# Side-chain replacements in an antibody against a cupin domain

The target is a cupin type-2 domain-containing protein from Actinomycetota.

Target sequence: MRRVNLSAPEFAYDDQDPDGYRAGMFRMGPLLGAARLGASLYELPPGQALCPYHYEYGEEEWLLVLSGRPTVRHPDGADELEPLDVVCFPRGPEGAHQIRNDSEESVRVLLWSEITHPTATVYPDSGKVGVWTGNRDDDVMVRKSDAVGYYEGED

The site includes an acidic loop, A12 to D17, and a mostly polar stretch, G134 to D139, where R136 precedes three aspartates. Nonpolar surface comes from helical P30 and L31 and from strand residues M25, W132 and M141, while R27 and E59 add further charges.

The binder is an antibody Fv with this starting sequence: VH: QVQLVQSGAEVKKPGSSVKVSCKASGYTFSSSRIEWVRQAPGQGLEWMGIIRLSYGTTDYNQRFKGRVTITADESTSTAYMELSSLRSEDTAVYYCARSVLEGIKTMDLWGQGTLVTVSS VL: DIVMTQTPLSLSVTPGQPASISCRSSQSLLYFGRHILLHWYLQKPGQSPQLLIYESLIQYSGVPDRFSGSGSGTDFTLKISRVEAEDVGVYYCMQDVKEPHTFGQGTKLEIK

Folding the sequences together gives this model.
């Protein structure tokens, strides 16, 4: 049967990631033939975050800490987690989160979530909304401050 | 069966135009995209442009400087690529390829290719 | 335009041996943190190109398990764990994160 072993993953880093967001990714869903759920293992070096603070409307996401002590920011503050902690980020504003490594040691976390189209991601710190339709021609990332009237541009 | 079938080979003189057809069957044409790619003899692949059938919009590689026009006839499920002001360096095999809105979203189905030879 | 650079441009392999093809892009191909818009195509002699691997990692339907892809960002690799005679042809990487869509120069794979 198809399998991956998480003891020695091949993490990929993206040279174009800005400082503060340089995490290693091992995406396993496609390798295991997953269709409805996505799963990835991440390595966070000291001082790095996985992604900006955000929440999803179409996707529930789960986190398992494999090693290290990540800090998870959420609507009620921030908590330092420890190995084998499990957290659920529900859909919507209640599930807003940012996973970062404020420690001096590497962090490894396993994340898994639904794969849903259409969906929207809100980024409260930067005031952005991403709309992910399943059709890249219709996807967009926009500032909430650029909202227009319903009939603007209509005859 | 899902396929793209292109029109036959053509021999053209410099300065003329060619219009290559690409007929789709076995899938929903109107919710897809058709991309055009060419390959000169012994050379690599060069993207020419795209038509997005759900929107009726097109975009072109600026290397062709307005010489390429991509159109479609939804009633016959056929896309067309017209290349004008032909030059000898336009001698190539011209491919159409489909990409879909859902799923893979890249060129996963290719036509058989159409050789266009430009000579005097 | 995003420049795609393949290495090597030519590769001669004994059947049953592994092969590895590198592709480097001049810009990141990660689409908003969601999709890696790097794809691998094979053009067998006398045929149209065919999709092998999409989004860097995912095997297209019907592609043998001996083909695998890796990489994100700007550095990508296609691996063939054991080359077979039917694998002969030219391999292209391609990006569709930005128009114009662009291909690598191609890597010709031959059997010794």
């Amino acid at each position: 049967m198809r399998r991956v072993n998480l003891s020695a993953p091949e993490f990929a880093y993206d040279d174009q990631d800005p400082d503060g967001y340089r995490a290693g990714m091992f995406r396993m869903g496609p390798l295991l033939g997953a269709a409805r759920l996505g799963a990835s293992l991440y390595e966070l070096p000291p001082g790095q975050a996985l992604c900006p603070y955000h929440y999803e409307y179409g996707e529930e996401e789960w986190l398992l800490v494999l090693s290290g002590r990540p800090t998870v920011r959420h609507p009620d503050g921030a908590d330092e987690l420890e190995p084998l902690d499990v957290v659920c980020f529900p859909r919507g504003p209640e599930g807003a989160h940012q996973i970062r490594n404020d420690s001096e040691e590497s962090v490894r976390v396993l994340l898994w979530s639904e794969i849903t189209h259409p969906t929207a991601t809100v980024y409260p710190d930067s005031g952005k909304v991403g709309v992910w339709t399943g059709n890249r021609d219709d996807d967009v990332m926009v500032r909430k401050s650029d909202a227009v009237g319903y009939y603007e541009g209509e005859d | 069966q899902v396929q793209l079938v292109q029109s036959g080979a053509e021999v053209k003189k410099p300065g003329s135009s060619v219009k290559v057809s690409c007929k789709a069957s076995g899938y929903t044409f109107s919710s897809s995209r058709i991309e055009w790619v060419r390959q000169a003899p012994g050379q690599g692949l060069e993207w020419m442009g795209i038509i997005r059938l759900s929107y009726g919009t097109t975009d072109y590689n600026q290397r062709f400087k307005g010489r390429v026009t991509i159109t479609a006839d939804e009633s016959t499920s056929t896309a067309y690529m017209e290349l004008s002001s032909l030059r000898s360096e336009d001698t190539a095999v011209y491919y159409c390829a489909r990409s879909v809105l859902e799923g893979i979203k890249t060129m996963d189905l290719w036509g058989q290719g159409t050789l266009v030879t430009v000579s005097s | 335009d995003i420049v795609m650079t393949q290495t090597p441009l030519s590769l001669s392999v004994t059947p049953g041996q592994p092969a590895s093809i590198s592709c480097r892009s001049s810009q990141s191909l990660l689409y908003f943190g969601r999709h890696i818009l790097l794809h691998w195509y094979l053009q067998k002699p006398g045929q149209s190109p065919q999709l092998l691997i999409y989004e860097s990692l995912i095997q297209y339907s019907g592609v043998p398990d001996r083909f695998s892809g890796s990489g994100s960002g700007t550095d990508f690799t296609l691996k063939i764990s054991r080359v077979e005679a039917e694998d002969v042809g030219v391999y292209y990487c391609m990006q569709d994160v930005k128009e114009p869509h662009t291909f690598g120069q191609g890597t010709k794979l031959e059997i010794k």

Binder residues are labelled heavy or light, and numbering runs sequentially along each chain rather than by an antibody scheme. All structures and binding effects here are computed, not measured. Each variant is built on and compared with the best design so far, called the template.

## Light L30K

Light L30, in CDR-L1, has no stable contact with the target. With L30K in place, the binder is predicted to outperform the starting design, and it becomes the template.

The lysine lies against target D14 and forms a salt bridge with D17, so the gain plausibly comes from bringing positive charge to the acidic loop. Elsewhere, light Y31 gains a hydrogen bond to the target R136 backbone, while those from heavy Y55 to target N135 and light R34 to target R27 disappear.

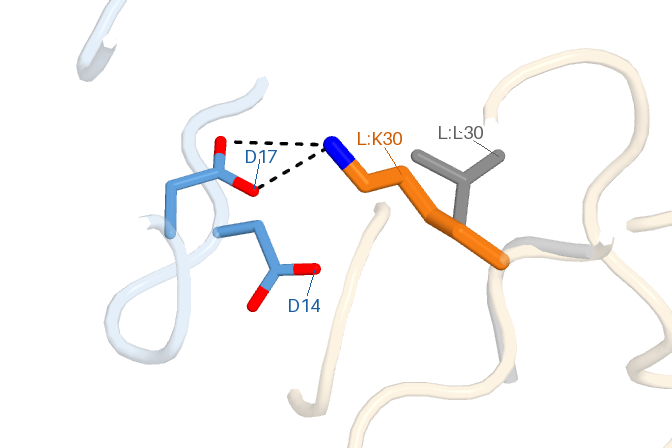
Light L30K beside target D14 and D17, with the old side chain gray, the new one orange and target residues blue. Only one of the repeated predictions is pictured each time, with dashes for its possible hydrogen bonds; a bond that most other predictions lack is treated as absent in the text.

## Heavy L101H

Heavy L101, in CDR-H3, rests against target N135. Given L101H, predicted binding stays about level, and the template is kept.

Histidine touches the same asparagine without adding a hydrogen bond, which suggests that its polarity goes unused.

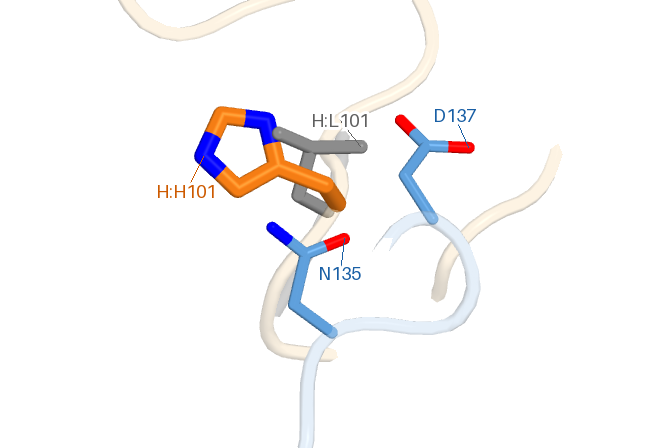
Heavy L101H with target N135 and D137.

## Heavy R52K + light S28I

Heavy R52, in CDR-H2, makes a salt bridge with target D137. Light S28, in CDR-L1, hydrogen-bonds to target D14 and, through its backbone, to Q16. R52K + S28I yields a binder expected to grip far less firmly than the template, so neither replacement is kept.

The pose shifts. The lysine still touches D137 but makes no salt bridge, and the isoleucine meets Q16 with both hydrogen bonds gone. Either loss could matter, and this variant cannot separate them.

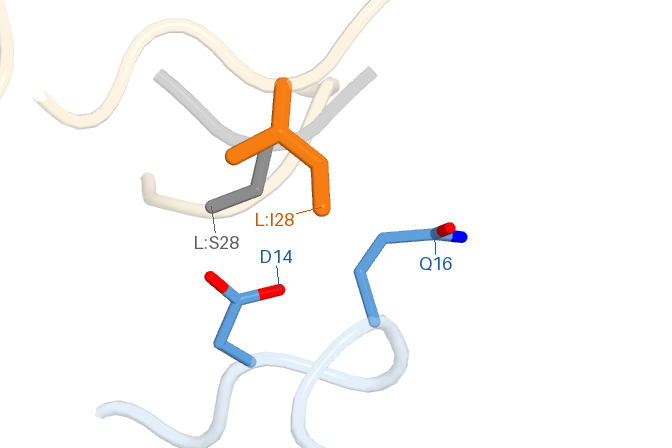
Light S28I with target D14 and Q16.

## Light L57W

Light L57, in CDR-L2, sits against target P30. As a result of L57W, predicted affinity decreases, and leucine stays.

Tryptophan reaches target R27 and L31 but leaves P30, and the backbone hydrogen bond from light S26 to target Q16 is lost. The large ring may fit this surface poorly.

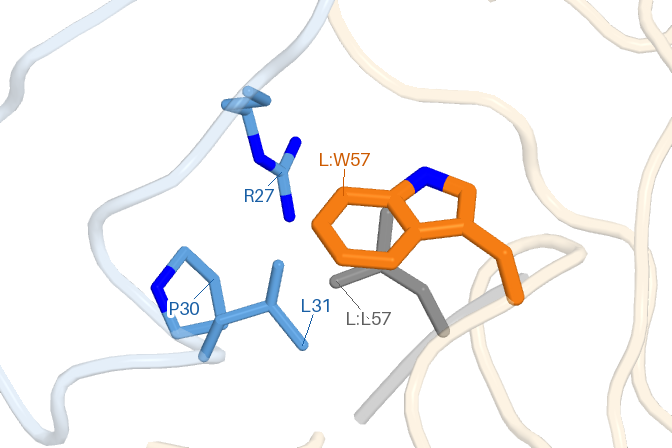
Light L57W with target R27, P30 and L31.

## Light S28R

Light S28, which hydrogen-bonds to target D14 and Q16, is now replaced alone. S28R is predicted to be detrimental to binding and is set aside.

Arginine forms salt bridges with target D14 and D17 and hydrogen-bonds to the Q16 backbone. However, light S26 loses its bond to Q16, and light K30 no longer lies against D14. A long cation may crowd a loop that the lysine already serves: new salt bridges need not bring a net gain.

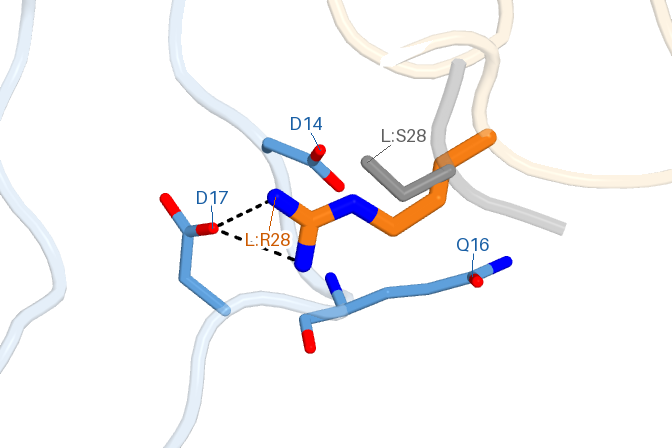
Light S28R with target D14, Q16 and D17.

## Light L37H + light E55D

Light L37, in CDR-L1, touches target R136, and light E55, in CDR-L2, forms a salt bridge with target R27. With L37H + E55D in place, the modelled binder underperforms the template, which stands.

Histidine keeps the R136 contact and adds a hydrogen bond, whereas aspartate, one methylene shorter than glutamate, loses hold of R27. The broken salt bridge is a plausible cause, although the histidine may share responsibility.

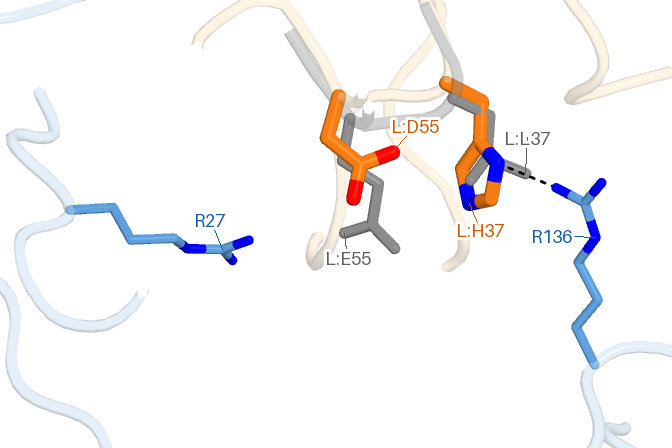
Light L37H + light E55D with target R27 and R136.

## Light Y31M

Light Y31, in CDR-L1, lies against target R136 and D139, hydrogen-bonding to D139 and to the R136 backbone. Given Y31M, computed binding stays roughly level, and the template keeps tyrosine.

Methionine retains only the contact with R136. Both hydrogen bonds go at little apparent cost, so covering the arginine may be this position's main job.

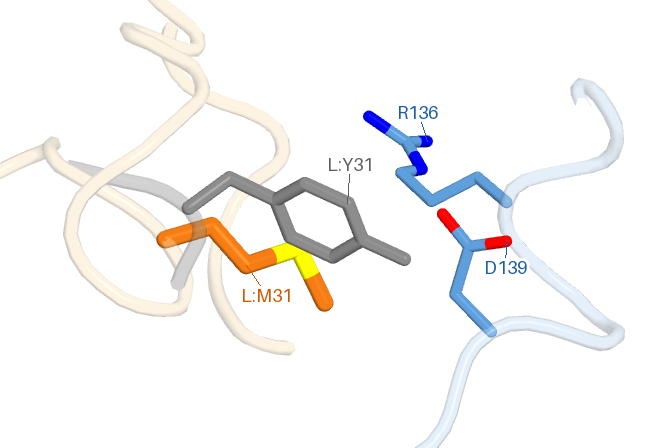
Light Y31M with target R136 and D139.

## Heavy K105S

Heavy K105, in CDR-H3, hydrogen-bonds to the target G134 backbone, and it both touches target R136 and bonds to it through its own backbone. K105S yields a binder predicted to grip about as firmly as the template, which is unchanged.

Serine only grazes R136, and the antibody adopts a different pose. The similar outcome therefore describes another arrangement and does not show that lysine is idle in the original one.

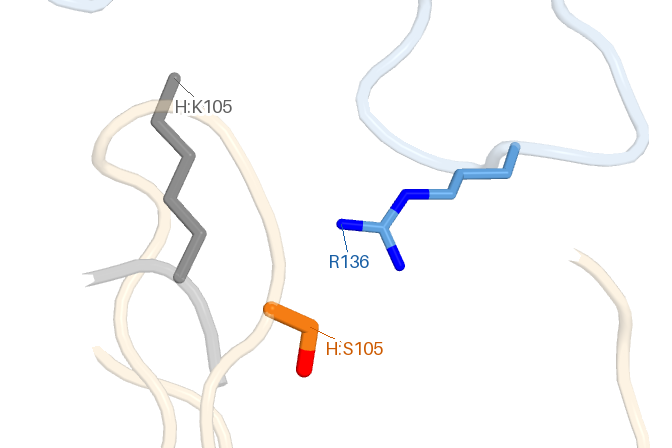
Heavy K105S near target R136, with the old binder laid onto the new pose.

## Light L57I

Light L57, in contact with target P30, is now exchanged for its isomer. As a result of L57I, predicted affinity increases, and this variant becomes the template.

Isoleucine keeps P30 and also reaches target R27 and L31. Tryptophan reaches those two as well but gives up P30, so a compact, branched shape probably suits this patch better than added bulk.

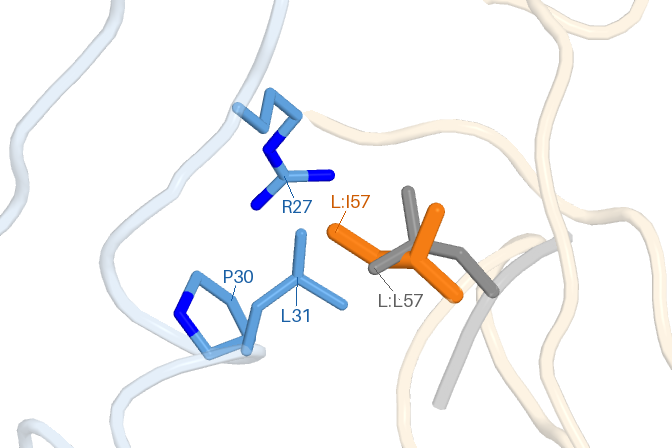
Light L57I with target R27, P30 and L31.

## Heavy T58A + heavy L101I

Heavy T58, in CDR-H2, has no lasting target contact, while heavy L101 touches target N135. T58A + L101I is predicted to be beneficial for binding, and both replacements enter the template.

Alanine likewise makes no stable contact, and isoleucine still meets N135. Heavy R52 gains packing against target D137, while light D96 loses a backbone hydrogen bond to target R136. These contacts do not clearly explain the gain, and neither replacement can be credited alone.

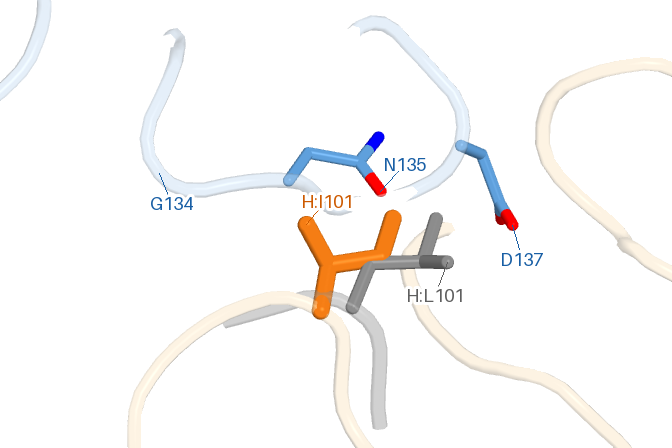
Heavy L101I with target G134, N135 and D137.

## Heavy K105Q

In this template, heavy K105 still hydrogen-bonds to the target G134 backbone and to R136. With K105Q in place, the binder is predicted to underperform the template by a wide margin, so lysine stays.

Glutamine keeps the backbone bond to R136 and adds packing and another hydrogen bond there, but the G134 bond is lost and the pose changes. Serine also gives up that bond and the positive charge, with little effect on an earlier template. The penalty may therefore reflect this particular pose or the newer template.

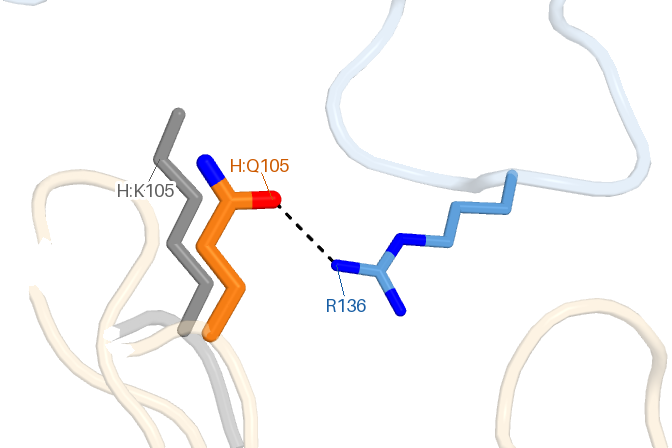
Heavy K105Q near target R136, with the old binder laid onto the new pose.

## Heavy S54N + heavy K105Q

Heavy S54, in CDR-H2, makes no stable target contact, whereas heavy K105 engages target G134 and R136. Given S54N + K105Q, predicted binding drops sharply, and neither replacement is retained.

Asparagine just brushes target H117, and glutamine again engages R136 in an altered pose. Since K105Q alone produces a large drop, it probably accounts for this one, with no evident rescue from S54N.

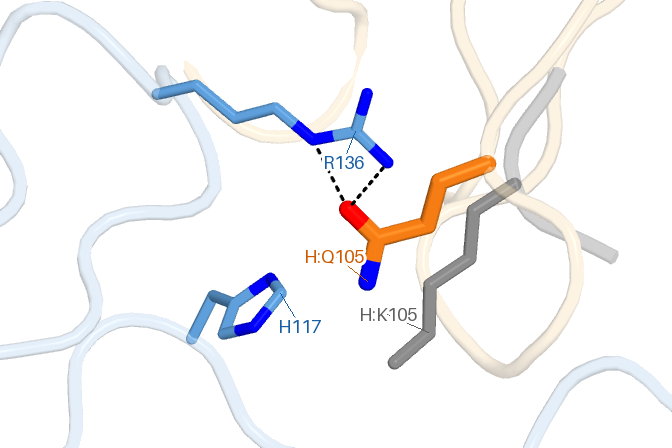
Heavy K105Q with target H117 and R136, with the old binder laid onto the new pose.

## Heavy S31K

Heavy S31, in CDR-H1, has no persistent contact with the target. S31K yields a binder expected to grip about as firmly as the template, and it is not adopted.

The lysine finds no partner either. Comparison with light L30K suggests that added positive charge needs an acidic residue within reach to help.

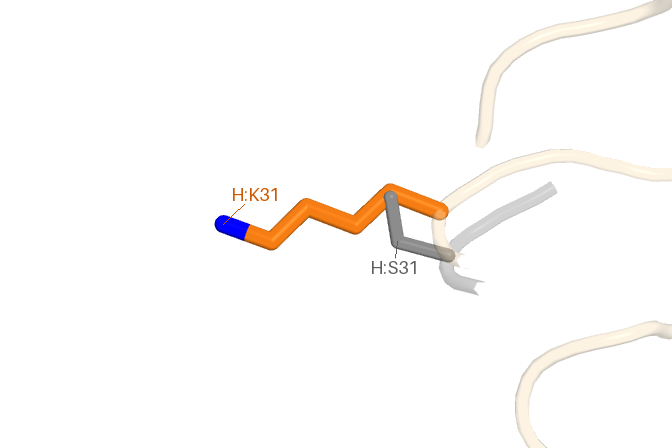
Heavy S31K, with no target residue close enough to be drawn.

## Heavy R52Y

Heavy R52 lies against target D137 and forms a salt bridge with it. As a result of R52Y, computed affinity decreases greatly, and arginine remains.

In a different pose, tyrosine contacts target G134 and N135 and hydrogen-bonds to the latter. The earlier variant containing heavy R52K also loses the salt bridge and fares far worse, consistent with this charge pair anchoring the pose.

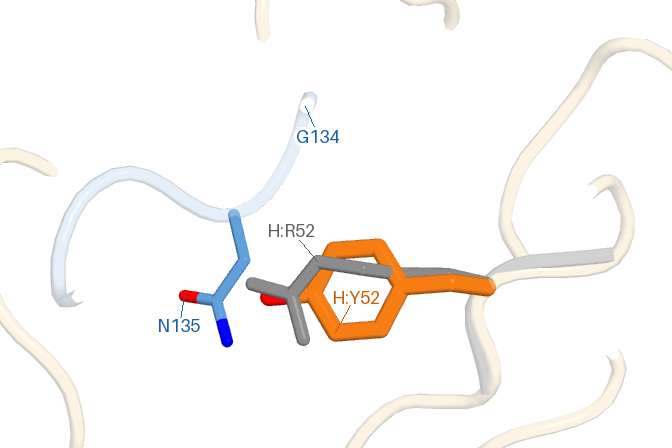
Heavy R52Y with target G134 and N135, with the old binder laid onto the new pose.

## Light L30K + light L57I + heavy T58A + heavy L101I

The best design of the series carries these four replacements. It is predicted to bind far better than the start, and its interface is modelled with confidence.

Final sequence: VH: QVQLVQSGAEVKKPGSSVKVSCKASGYTFSSSRIEWVRQAPGQGLEWMGIIRLSYGTADYNQRFKGRVTITADESTSTAYMELSSLRSEDTAVYYCARSVIEGIKTMDLWGQGTLVTVSS VL: DIVMTQTPLSLSVTPGQPASISCRSSQSLKYFGRHILLHWYLQKPGQSPQLLIYESIIQYSGVPDRFSGSGSGTDFTLKISRVEAEDVGVYYCMQDVKEPHTFGQGTKLEIK

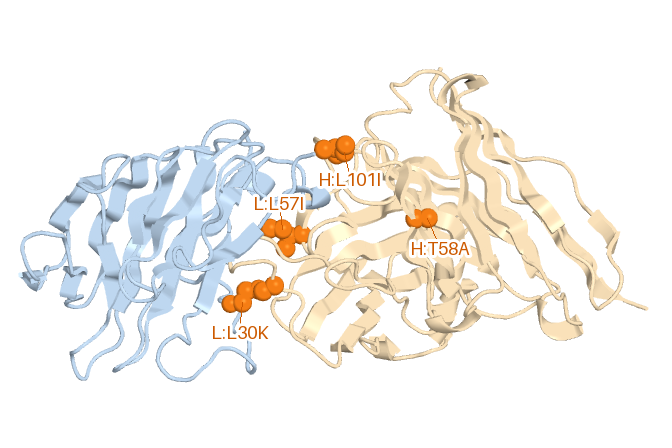
The final complex, with the target pale blue, the binder pale orange and side chains that differ from the start as orange spheres.

## What this target wants from a binder

The predictions favor charges placed against specific partners. Heavy R33 and R52 pair with target D137, light D96 with target R136, and light R34 with target E59. At the acidic loop, they favor light K30 reaching target D17, beside a small hydrogen-bonding serine at light 28. Lysine at heavy 105 and glutamate at light 55 are the safer choices.

On the nonpolar surface, they favor compact, branched side chains at light 57 and 58, against target L31 and P30, while light F32 covers target W132 and M141. Light 31 accepts tyrosine or methionine against target R136. Heavy A58 and I101 are supported only as a pair.

The predictions argue against replacing heavy R52, and against glutamine at heavy 105, tryptophan at light 57 or arginine at light 28. Extra charge away from the interface brings no expected benefit, and any new contact should be weighed against those it displaces.